Target, the NAD(P)H-dependent FMN reductase of Robiginitalea myxolifaciens: MRYFRLKAIHMSVILGFAGSNSATSINHRFVKYALKSITSEPTELIELRTLKLPIYDVDVEKASGIPGEIQAIYEKLKSSKAWVFSVNEHNGNPSAYTKSLLDWLSRKDKNFGSELKILLLSTSPGRGGAGSSRAAVASMLKRFGTENIWEFGLPSFNHTFSDEQGITDQELATDFREKLNQFLSSI

Starting binder, a 66-residue minibinder: NKSGLTAQEIEDRQFDARNKMGVNYRKMQAVVASGSMSEEEKEAAFAKYEKQYLQAAEELEELKAL

Modelled complex:
Amino acid sequence: MRYFRLKAIHMSVILGFAGSNSATSINHRFVKYALKSITSEPTELIELRTLKLPIYDVDVEKASGIPGEIQAIYEKLKSSKAWVFSVNEHNGNPSAYTKSLLDWLSRKDKNFGSELKILLLSTSPGRGGAGSSRAAVASMLKRFGTENIWEFGLPSFNHTFSDEQGITDQELATDFREKLNQFLSSI
Amino acid sequence: NKSGLTAQEIEDRQFDARNKMGVNYRKMQAVVASGSMSEEEKEAAFAKYEKQYLQAAEELEELKAL
Repeated sequence: MRYFRLKAIHMSVILGFAGSNSATSINHRFVKYALKSITSEPTELIELRTLKLPIYDVDVEKASGIPGEIQAIYEKLKSSKAWVFSVNEHNGNPSAYTKSLLDWLSRKDKNFGSELKILLLSTSPGRGGAGSSRAAVASMLKRFGTENIWEFGLPSFNHTFSDEQGITDQELATDFREKLNQFLSSI
Repeated sequence: NKSGLTAQEIEDRQFDARNKMGVNYRKMQAVVASGSMSEEEKEAAFAKYEKQYLQAAEELEELKAL
């Protein structure tokens, strides 16, 4: 009886994760801050580093199918209300880990991004704030059916962020809050 | 303050409570969606995760009153 009411309410959880799963990762720290800033919803911070994710390979898929870890993360992602996902950047692109995750998700479901609502974040020590990587990930999500993407990049992380204060630059903090509020009002 | 906790400690505990709510809510969703559980198994598992969700929600409300 009770669990039928939960089903009828359509309530879900906002999931947060980073493309780099080190606990000291600046993108992980930024996602954690973003989720701490969401006080109106239940949230779940997940650590992707616990996934033993092979590089996408068509021969691996043919021999063994979709990895169990991808099936588990896919179900978690599909049942979520929205994502908060922070991407890092290597040589102007997302990490190999992020690329492989998206490749595997697309093999599980070519339209996995349909109905997805995402706050897509990025940060780096440099002035670009991983903007090129974020743009590449946004482009891939659109190919997988995503129409609802809110974006924010945090440049110069070592000068604009601390764990105690969060975003320390006043203009960046205001811009982040505005984007976060737009995201929260639409999901 | 009256709890002896700093503002940062209160914020961190609030975040932990919201995260516990999220984890247990997702587990309740998984129970509802299960194709392999009997109705009796669903009721028992759902009650367990609902209790944990509600405990975390109560903890959150207590922390907000600080």

Enzymes of this kind use NAD(P)H to reduce the flavin FMN. The site followed here combined helix residues (Phe4, Arg5, Lys7, Ala8, Lys32, Leu35, Lys36, Glu75, Lys76, Lys78, Ser79), strand residues (Val13, Leu15, Thr43, Glu44, Leu45) and loop residues (Arg2, Met11, Ser12, Ile38, Thr39, Glu41, Pro42). It was rich in positive charge, with a few acidic residues and several greasy side chains between them. Structures and binding outcomes alike were computed, not measured, and should be read as predictions.

Each step altered the best design so far, called the reference.

## Step 1: Glu11Ile

The change replaced an acidic side chain on the binder's first helix with a branched, greasy one. The starting binder had no reliably predicted placement on the target, so no contacts could be assigned to Glu11.

The Glu11Ile variant was predicted to be affinity-lowering, by a plain margin, and the starting binder remained the reference. Ile11 had no dependable placement either, so contacts could not explain the result.

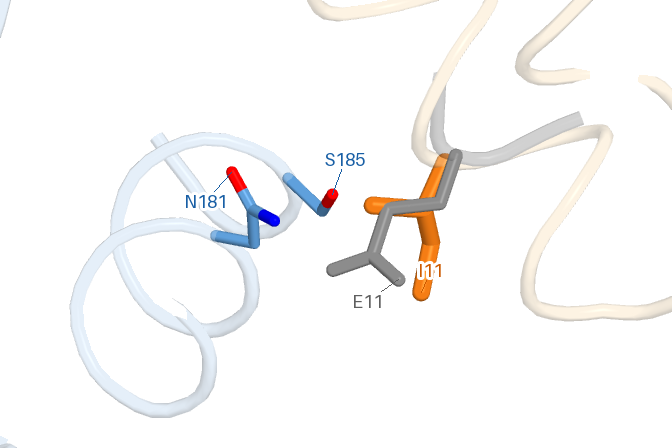
Glu11Ile with target residues Asn181 and Ser185; the old side chain is gray, the new one orange and the target's residues blue. Dashes in these pictures mark polar contacts in a single prediction; some don't hold up in repeat predictions, and the text doesn't count them.

## Step 2: Phe15Val

Phe15, also on the first helix, was changed to valine, which is smaller and not aromatic. The contacts of Phe15 were as uncertain as those of Glu11.

For the Phe15Val variant, the predicted binding affinity declined plainly. The reference was kept. Val15 could not be placed with confidence, and any link to the lost bulk or aromatic ring remained open.

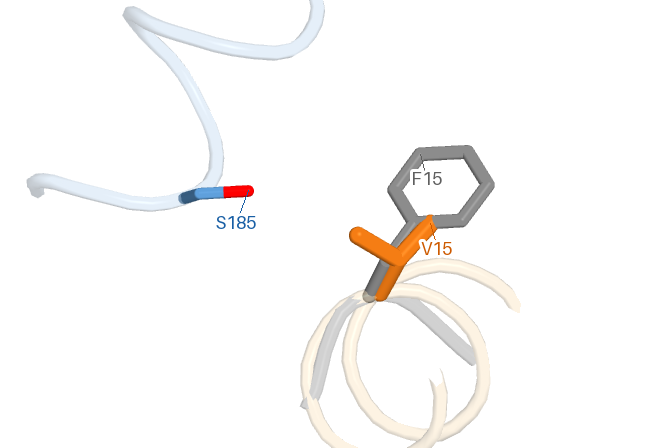
Phe15Val with target residue Ser185.

## Step 3: Phe15Trp

The same phenylalanine was next changed to tryptophan, keeping an aromatic side chain but enlarging it. The reference still offered no trustworthy contacts at this position.

Set against the reference, the Phe15Trp variant was predicted to bind less well, again by a plain margin, and was not carried forward. Trp15 also lacked a reliable placement, so the contacts gave no reason.

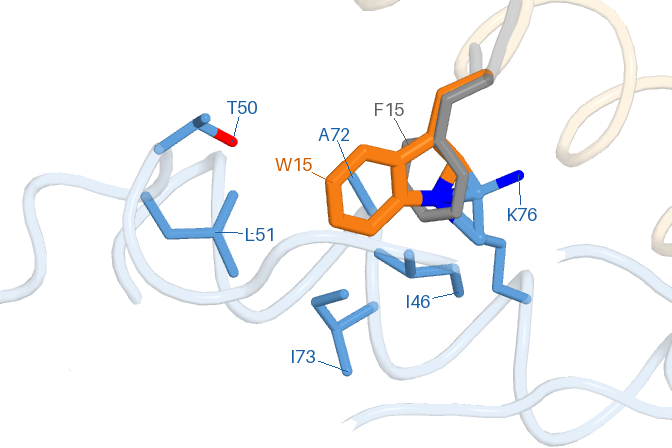
Phe15Trp with target residues Ile46, Thr50, Leu51, Ala72, Ile73 and Lys76.

## Step 4: Phe15Leu

The third change at this position introduced leucine, which is greasy and flexible but has no ring. Phe15 in the reference was still without an assignable partner.

After Phe15Leu, the predicted affinity for the target was plainly lower, and the reference stood. Leu15 had no confident contacts. Because smaller, larger, aromatic and non-aromatic replacements all ranked below phenylalanine, neither size nor aromaticity alone seemed to account for the preference.

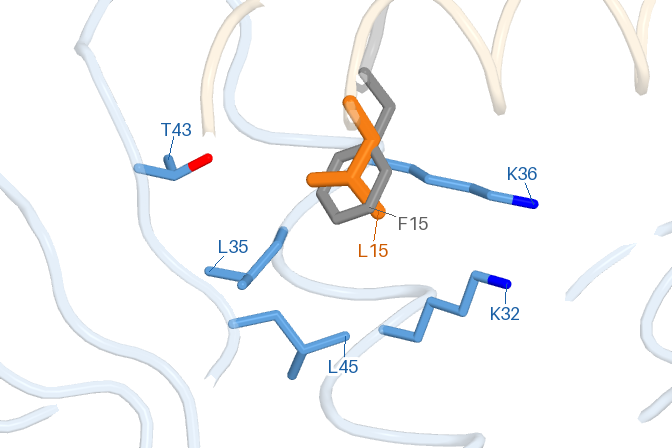
Phe15Leu with target residues Lys32, Leu35, Lys36, Thr43 and Leu45.

## Step 5: Tyr25Ser with Glu58Ala

Two changes were made together. Tyr25Ser put a small polar side chain on the first helix in place of a large aromatic one, and Glu58Ala removed a negative charge from the second helix. Neither original residue had a reliable contact.

The bottom line on the pair was much improved predicted binding, and the double variant became the reference. The binder now had a confident placement. Ser25 packed against the target's Met11, and its side chain hydrogen-bonded to the backbone of Ser12; Ala58 had no steady contact. Serine's small size and polarity may have suited this spot, but the two changes were not separated.

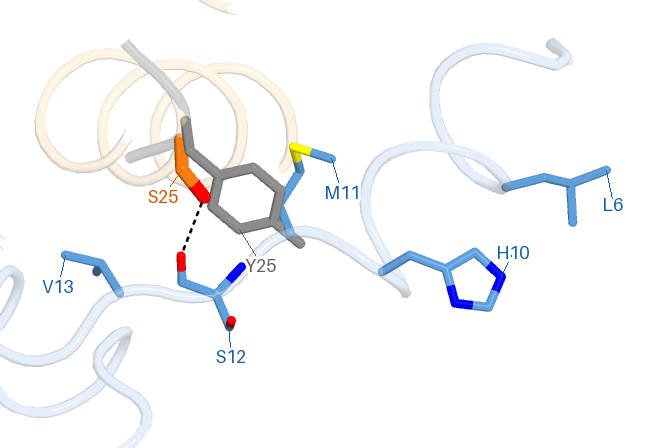
Tyr25Ser with target residues Leu6, His10, Met11, Ser12 and Val13.

## Step 6: Gln8Glu with Ser25Leu

Gln8Glu gave the first helix an added negative charge, and Ser25Leu replaced the small polar residue with a greasy one. In the reference, Gln8 made only slight contact with the target's Lys36 and Glu164, while Ser25 had the Met11 and Ser12 contacts just described.

Predicted engagement of the target by this double variant waned sharply, and the reference was retained. Glu8 packed against Glu164, and Leu25 against Val13 and Pro42. Elsewhere, the binder's Val32 lost its packing on Phe4, and Glu39 lost both packing and a salt bridge with Arg2. Leucine cannot make serine's side-chain hydrogen bond, which may have contributed, although the paired change prevents a firm assignment.

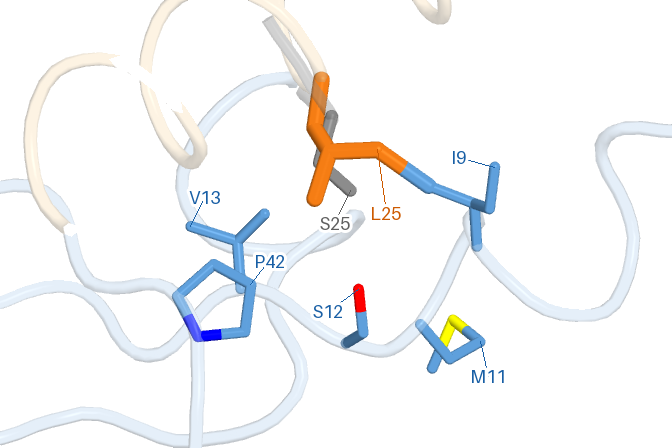
Ser25Leu with target residues Ile9, Met11, Ser12, Val13 and Pro42.

## Step 7: Met28Tyr with Glu43Trp

Met28, on the first helix, had packed against the target's Met11. Glu43, on the second, had formed a salt bridge with Arg2 and packed on Phe4. They were changed to tyrosine and tryptophan, respectively.

The double variant was predicted to be strongly affinity-lowering, so the reference did not change. Tyr28 gained a side-chain hydrogen bond to the backbone of Tyr3 and packed on Phe4 and Ile9, but Trp43 made only light contact with Met1, Arg2 and Tyr3. The bond from Ser25 moved from the backbone of Ser12 to that of Met11, while Gln29 lost packing on Met11 and Glu39 on Arg2. One likely factor was that tryptophan has no negative charge to pair with Arg2.

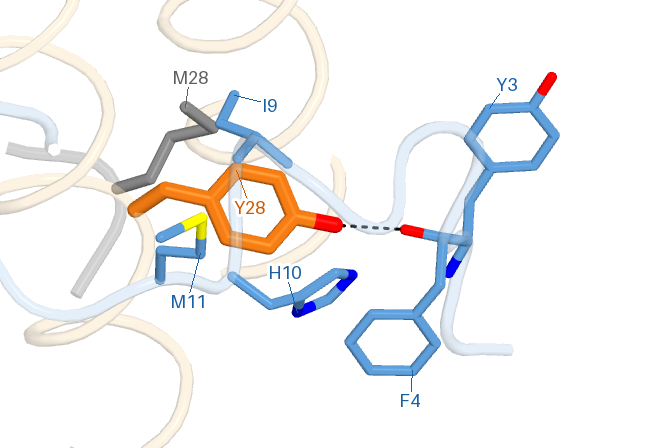
Met28Tyr with target residues Tyr3, Phe4, Ile9, His10 and Met11.

## Step 8: Glu43Asp

This single change kept the negative charge at position 43 but shortened the side chain. Glu43 in the reference still paired with the target's Arg2 and packed on Phe4.

For the Glu43Asp variant, the predicted binding affinity declined plainly, and the reference was kept. Asp43 grazed Arg2 without a steady contact, and the whole binder shifted. Arg26 lost packing on Glu44, Gln29 its hydrogen bond to the backbone of Met11, and Val32 its packing on Phe4. The shorter side chain probably reached the target less well, so charge alone did not appear sufficient.

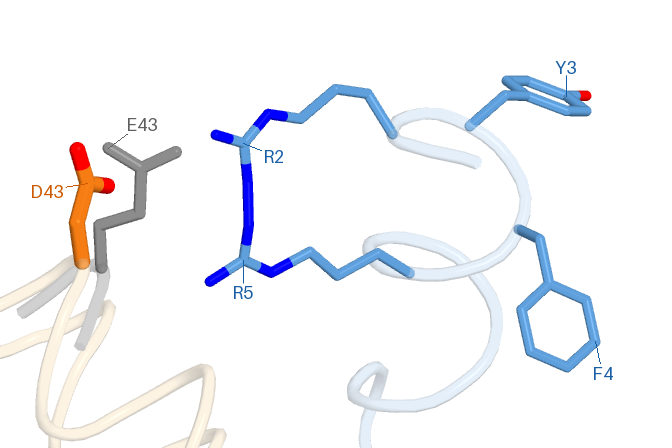
Glu43Asp with target residues Arg2, Tyr3, Phe4 and Arg5.

## Step 9: Phe46Met with Glu50Asn

Both changes lay on the second helix. Phe46 had packed on the target's Phe4, Lys7 and Ala8, and Glu50 had packed on Lys7 and formed a salt bridge with it. Methionine removed the ring; asparagine removed the charge.

Set against the reference, this double variant was predicted to be far inferior, and it was dropped. Met46 packed on Tyr3 instead, while Asn50 packed on Leu6 and hydrogen-bonded to His10. Ser25 gained a bond to the backbone of Met11 and Val32 packed on Tyr3, but Glu39 lost its contacts with Arg2 and its salt bridge with Arg5. Neutral asparagine could not replace the charge pairing with Lys7, a plausible part of the decline.

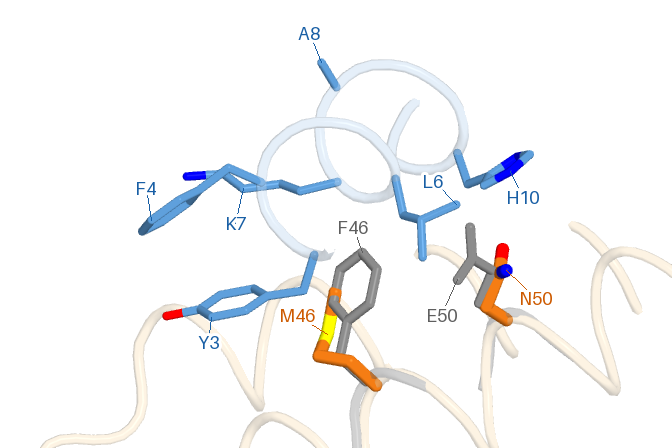
Phe46Met and Glu50Asn with target residues Tyr3, Phe4, Leu6, Lys7, Ala8 and His10.

## Step 10: Glu39His with Glu50Lys

Glu39 had packed on the target's Arg2 and formed salt bridges with Arg2 and Arg5; Glu50 had paired with Lys7. Histidine and lysine took their places on the second helix.

After these two changes, the predicted affinity for the target was plainly lower, leaving the reference in place. Neither new residue kept a steady contact. The binder's Glu40 also lost a salt bridge with Arg2, and Lys42 moved away from Phe4 and the like-charged Arg5. Removing negative charge opposite a basic surface was the likeliest common cause, though the pair was not separated.

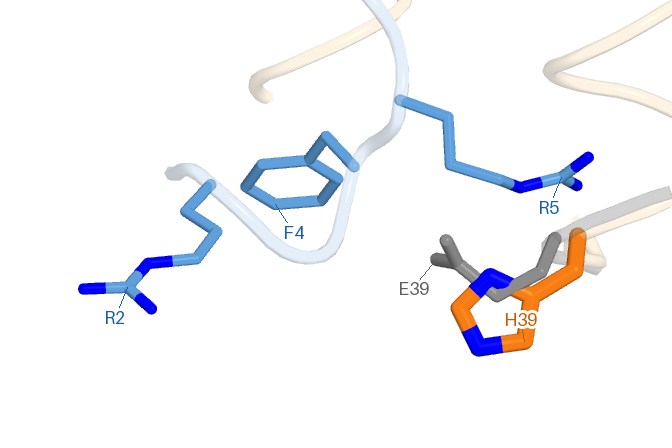
Glu39His with target residues Arg2, Phe4 and Arg5.

## Step 11: Gln52Glu

This change added a negative charge to the second helix at a position where Gln52 had no steady contact with the target.

The bottom line on Gln52Glu was predicted binding about the same as before, and the existing reference was retained. Glu52 had no steady contact either, consistent with a position outside the working interface.

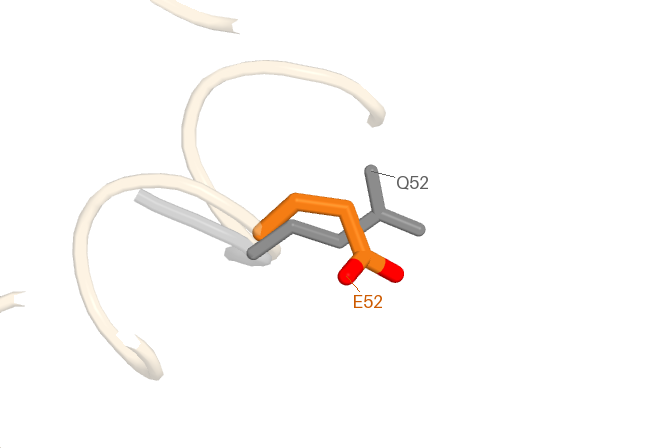
Gln52Glu, with no target residue close enough to be drawn.

## Step 12: Arg26Tyr with Phe46Leu

Arg26, on the first helix, had formed a salt bridge with the target's Glu44 and packed on Glu44 and Lys76, despite sharing a positive charge with the latter. Phe46 had packed on Phe4, Lys7 and Ala8. Tyrosine and leucine replaced them.

Predicted engagement of the target by this double variant waned sharply, and the reference was unchanged. The confident placement was lost, so no new contacts could be described. Tyrosine's lack of a positive charge to pair with Glu44 may have mattered, but the share of each change was unclear.

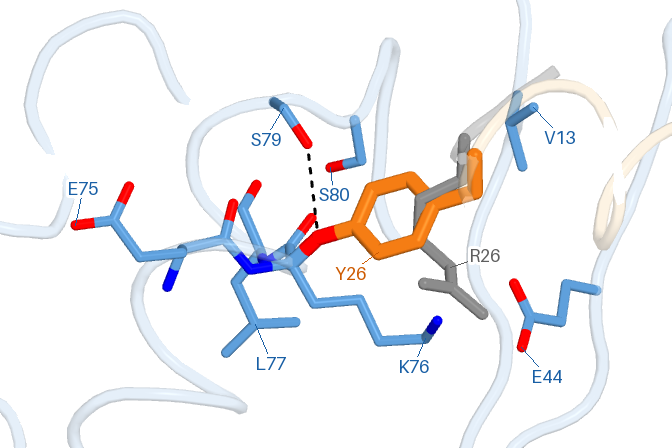
Arg26Tyr with target residues Val13, Glu44, Glu75, Lys76, Leu77, Ser79 and Ser80.

## Step 13: Arg26Trp

Here position 26 was changed alone, from arginine to tryptophan. The reference residue still had its salt bridge with Glu44 and its packing on Glu44 and Lys76.

The Arg26Trp variant was predicted to be strongly affinity-lowering and was not adopted. Trp26 had no reliable placement. Like tyrosine, tryptophan lacks the positive charge that paired with Glu44, and this time no second change clouded the comparison.

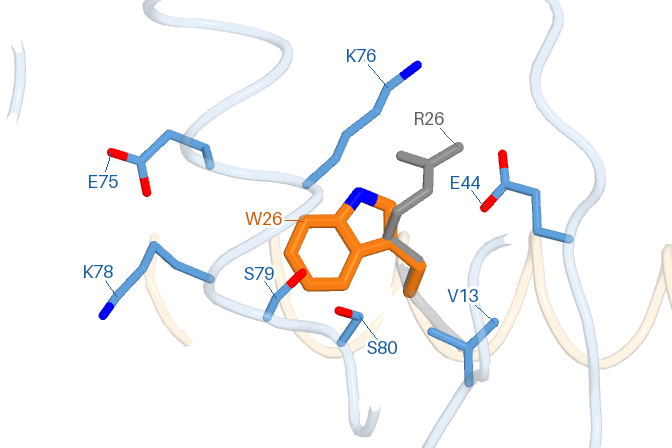
Arg26Trp, laid onto the earlier design's pose, with target residues Val13, Glu44, Glu75, Lys76, Lys78, Ser79 and Ser80.

## Step 14: Ala33Arg

Ala33, near the end of the first helix, had no steady contact with the target. The change gave it a long, positively charged side chain.

For the Ala33Arg variant, the predicted binding affinity improved plainly, and this design became the new reference. Arg33 formed a salt bridge with Glu75 and packed on Lys78. The new pairing of opposite charges was the likely reason.

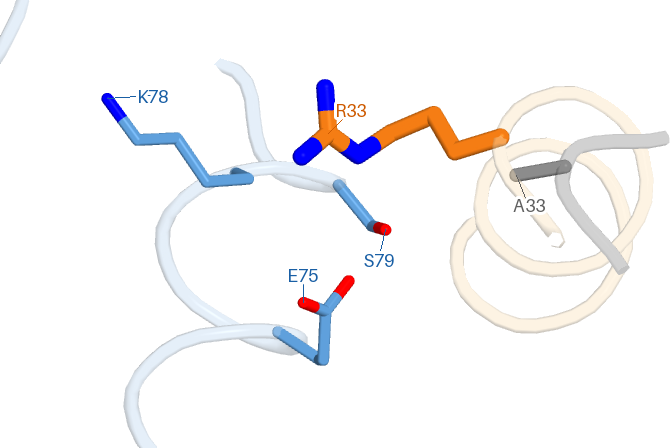
Ala33Arg with target residues Glu75, Lys78 and Ser79.

## Step 15: Gly22Ala with Arg33Tyr

Gly22, on the first helix, had only light contact with the target's Val13, Pro42, Thr43 and Glu44. Arg33 had its new contacts with Glu75 and Lys78. Alanine and tyrosine replaced them.

Set against the reference, the double variant was predicted to bind far less well, and it was set aside. Neither new residue could be placed with confidence. Losing the charge at position 33 did not readily explain this, since the earlier design with neutral Ala33 had held a confident placement.

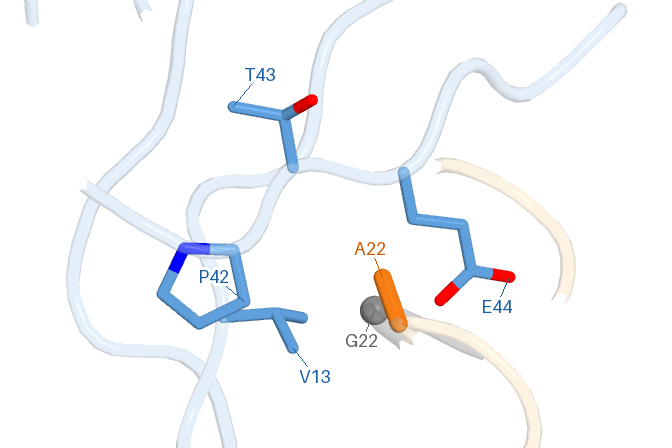
Gly22Ala with target residues Val13, Pro42, Thr43 and Glu44.

## Step 16: Gln29Tyr with Arg33Asp

Gln29 had used its side chain to hydrogen-bond to the backbone of the target's Ala8 and Met11, and had packed on Met11 and Ser79. Arg33 had paired with Glu75 and packed on Lys78. The changes introduced an aromatic residue and reversed a charge.

After this pair of changes, the predicted affinity for the target was much lower, and the step 14 design remained the reference. Tyr29 packed on Ala8 and Ser79 without the hydrogen bonds, and Asp33 had no steady contact. Val32 gained packing on Arg5, but Arg26 lost packing on Val13 and Glu44, and Glu39 on Arg2. A negative residue at position 33 could not pair with the acidic Glu75, a likely contributor.

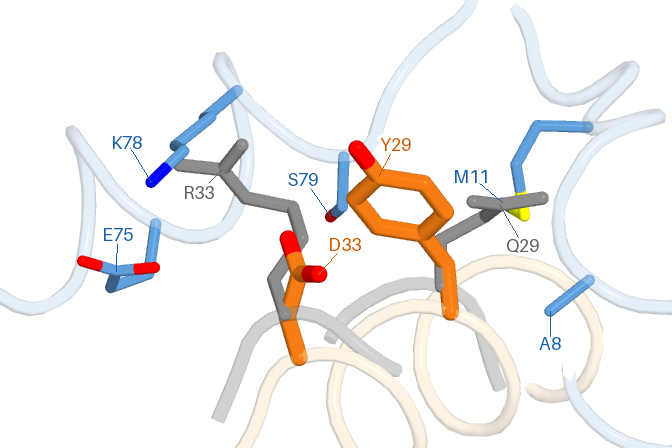
Gln29Tyr and Arg33Asp with target residues Ala8, Met11, Glu75, Lys78 and Ser79.

## The final design

The best design overall was the one from step 14, carrying Tyr25Ser, Glu58Ala and Ala33Arg, and predicted to bind far better than the start: NKSGLTAQEIEDRQFDARNKMGVNSRKMQAVVRSGSMSEEEKEAAFAKYEKQYLQAAAELEELKAL

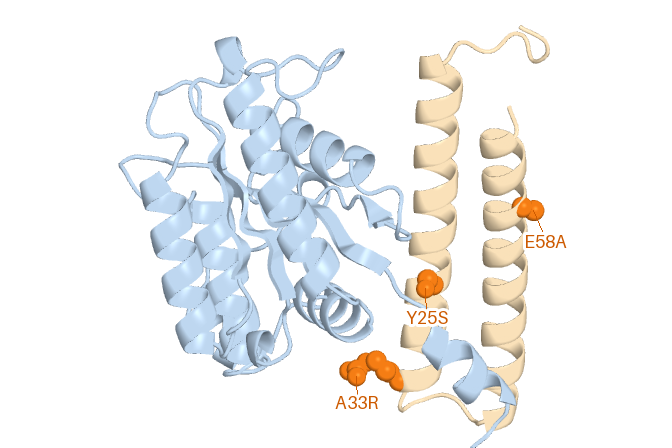
The whole final complex, with the target in pale blue, the binder in pale orange and the side chains that differ from the start as orange spheres.

## What this target wants from a binder

The predictions favored a binder whose charges complement the target's. On the first helix, Arg26 and Arg33 faced the acidic Glu44 and Glu75. Replacing Arg26 with tryptophan alone was costly, and arginine at position 33 outranked alanine. On the second helix, Glu39 and Glu50 faced the basic Arg2, Arg5 and Lys7; their replacements fared worse, but only in paired changes. Glu43 was preferred over the shorter aspartate, so reach seemed to matter as well as charge. In the final model it packed on Phe4.

Greasy contacts filled the space between the charges. Phe15 outranked valine, leucine and tryptophan, and in the final model packed on Lys32, Leu35 and Lys36. Phe46 on Phe4, Lys7 and Ala8, and Met28 on Met11, also looked worth keeping, with less certainty because their replacements were tested in pairs.

Small or polar residues suited the tighter, hydrogen-bonding spots: Ser25 beside Met11 and Ser12, Gln29 beside Ala8 and Met11, and perhaps Gly22 near the strands. That evidence, too, came from paired changes. Arg18 and Asn19 made further hydrogen bonds around Ile38, Thr43 and Leu45 but were never varied.

The predictions advise against bulky aromatic residues at position 26, negative charge facing Glu75, and loss of negative charge opposite Arg2, Arg5 and Lys7. Position 52 appeared free to vary, at least between glutamine and glutamate.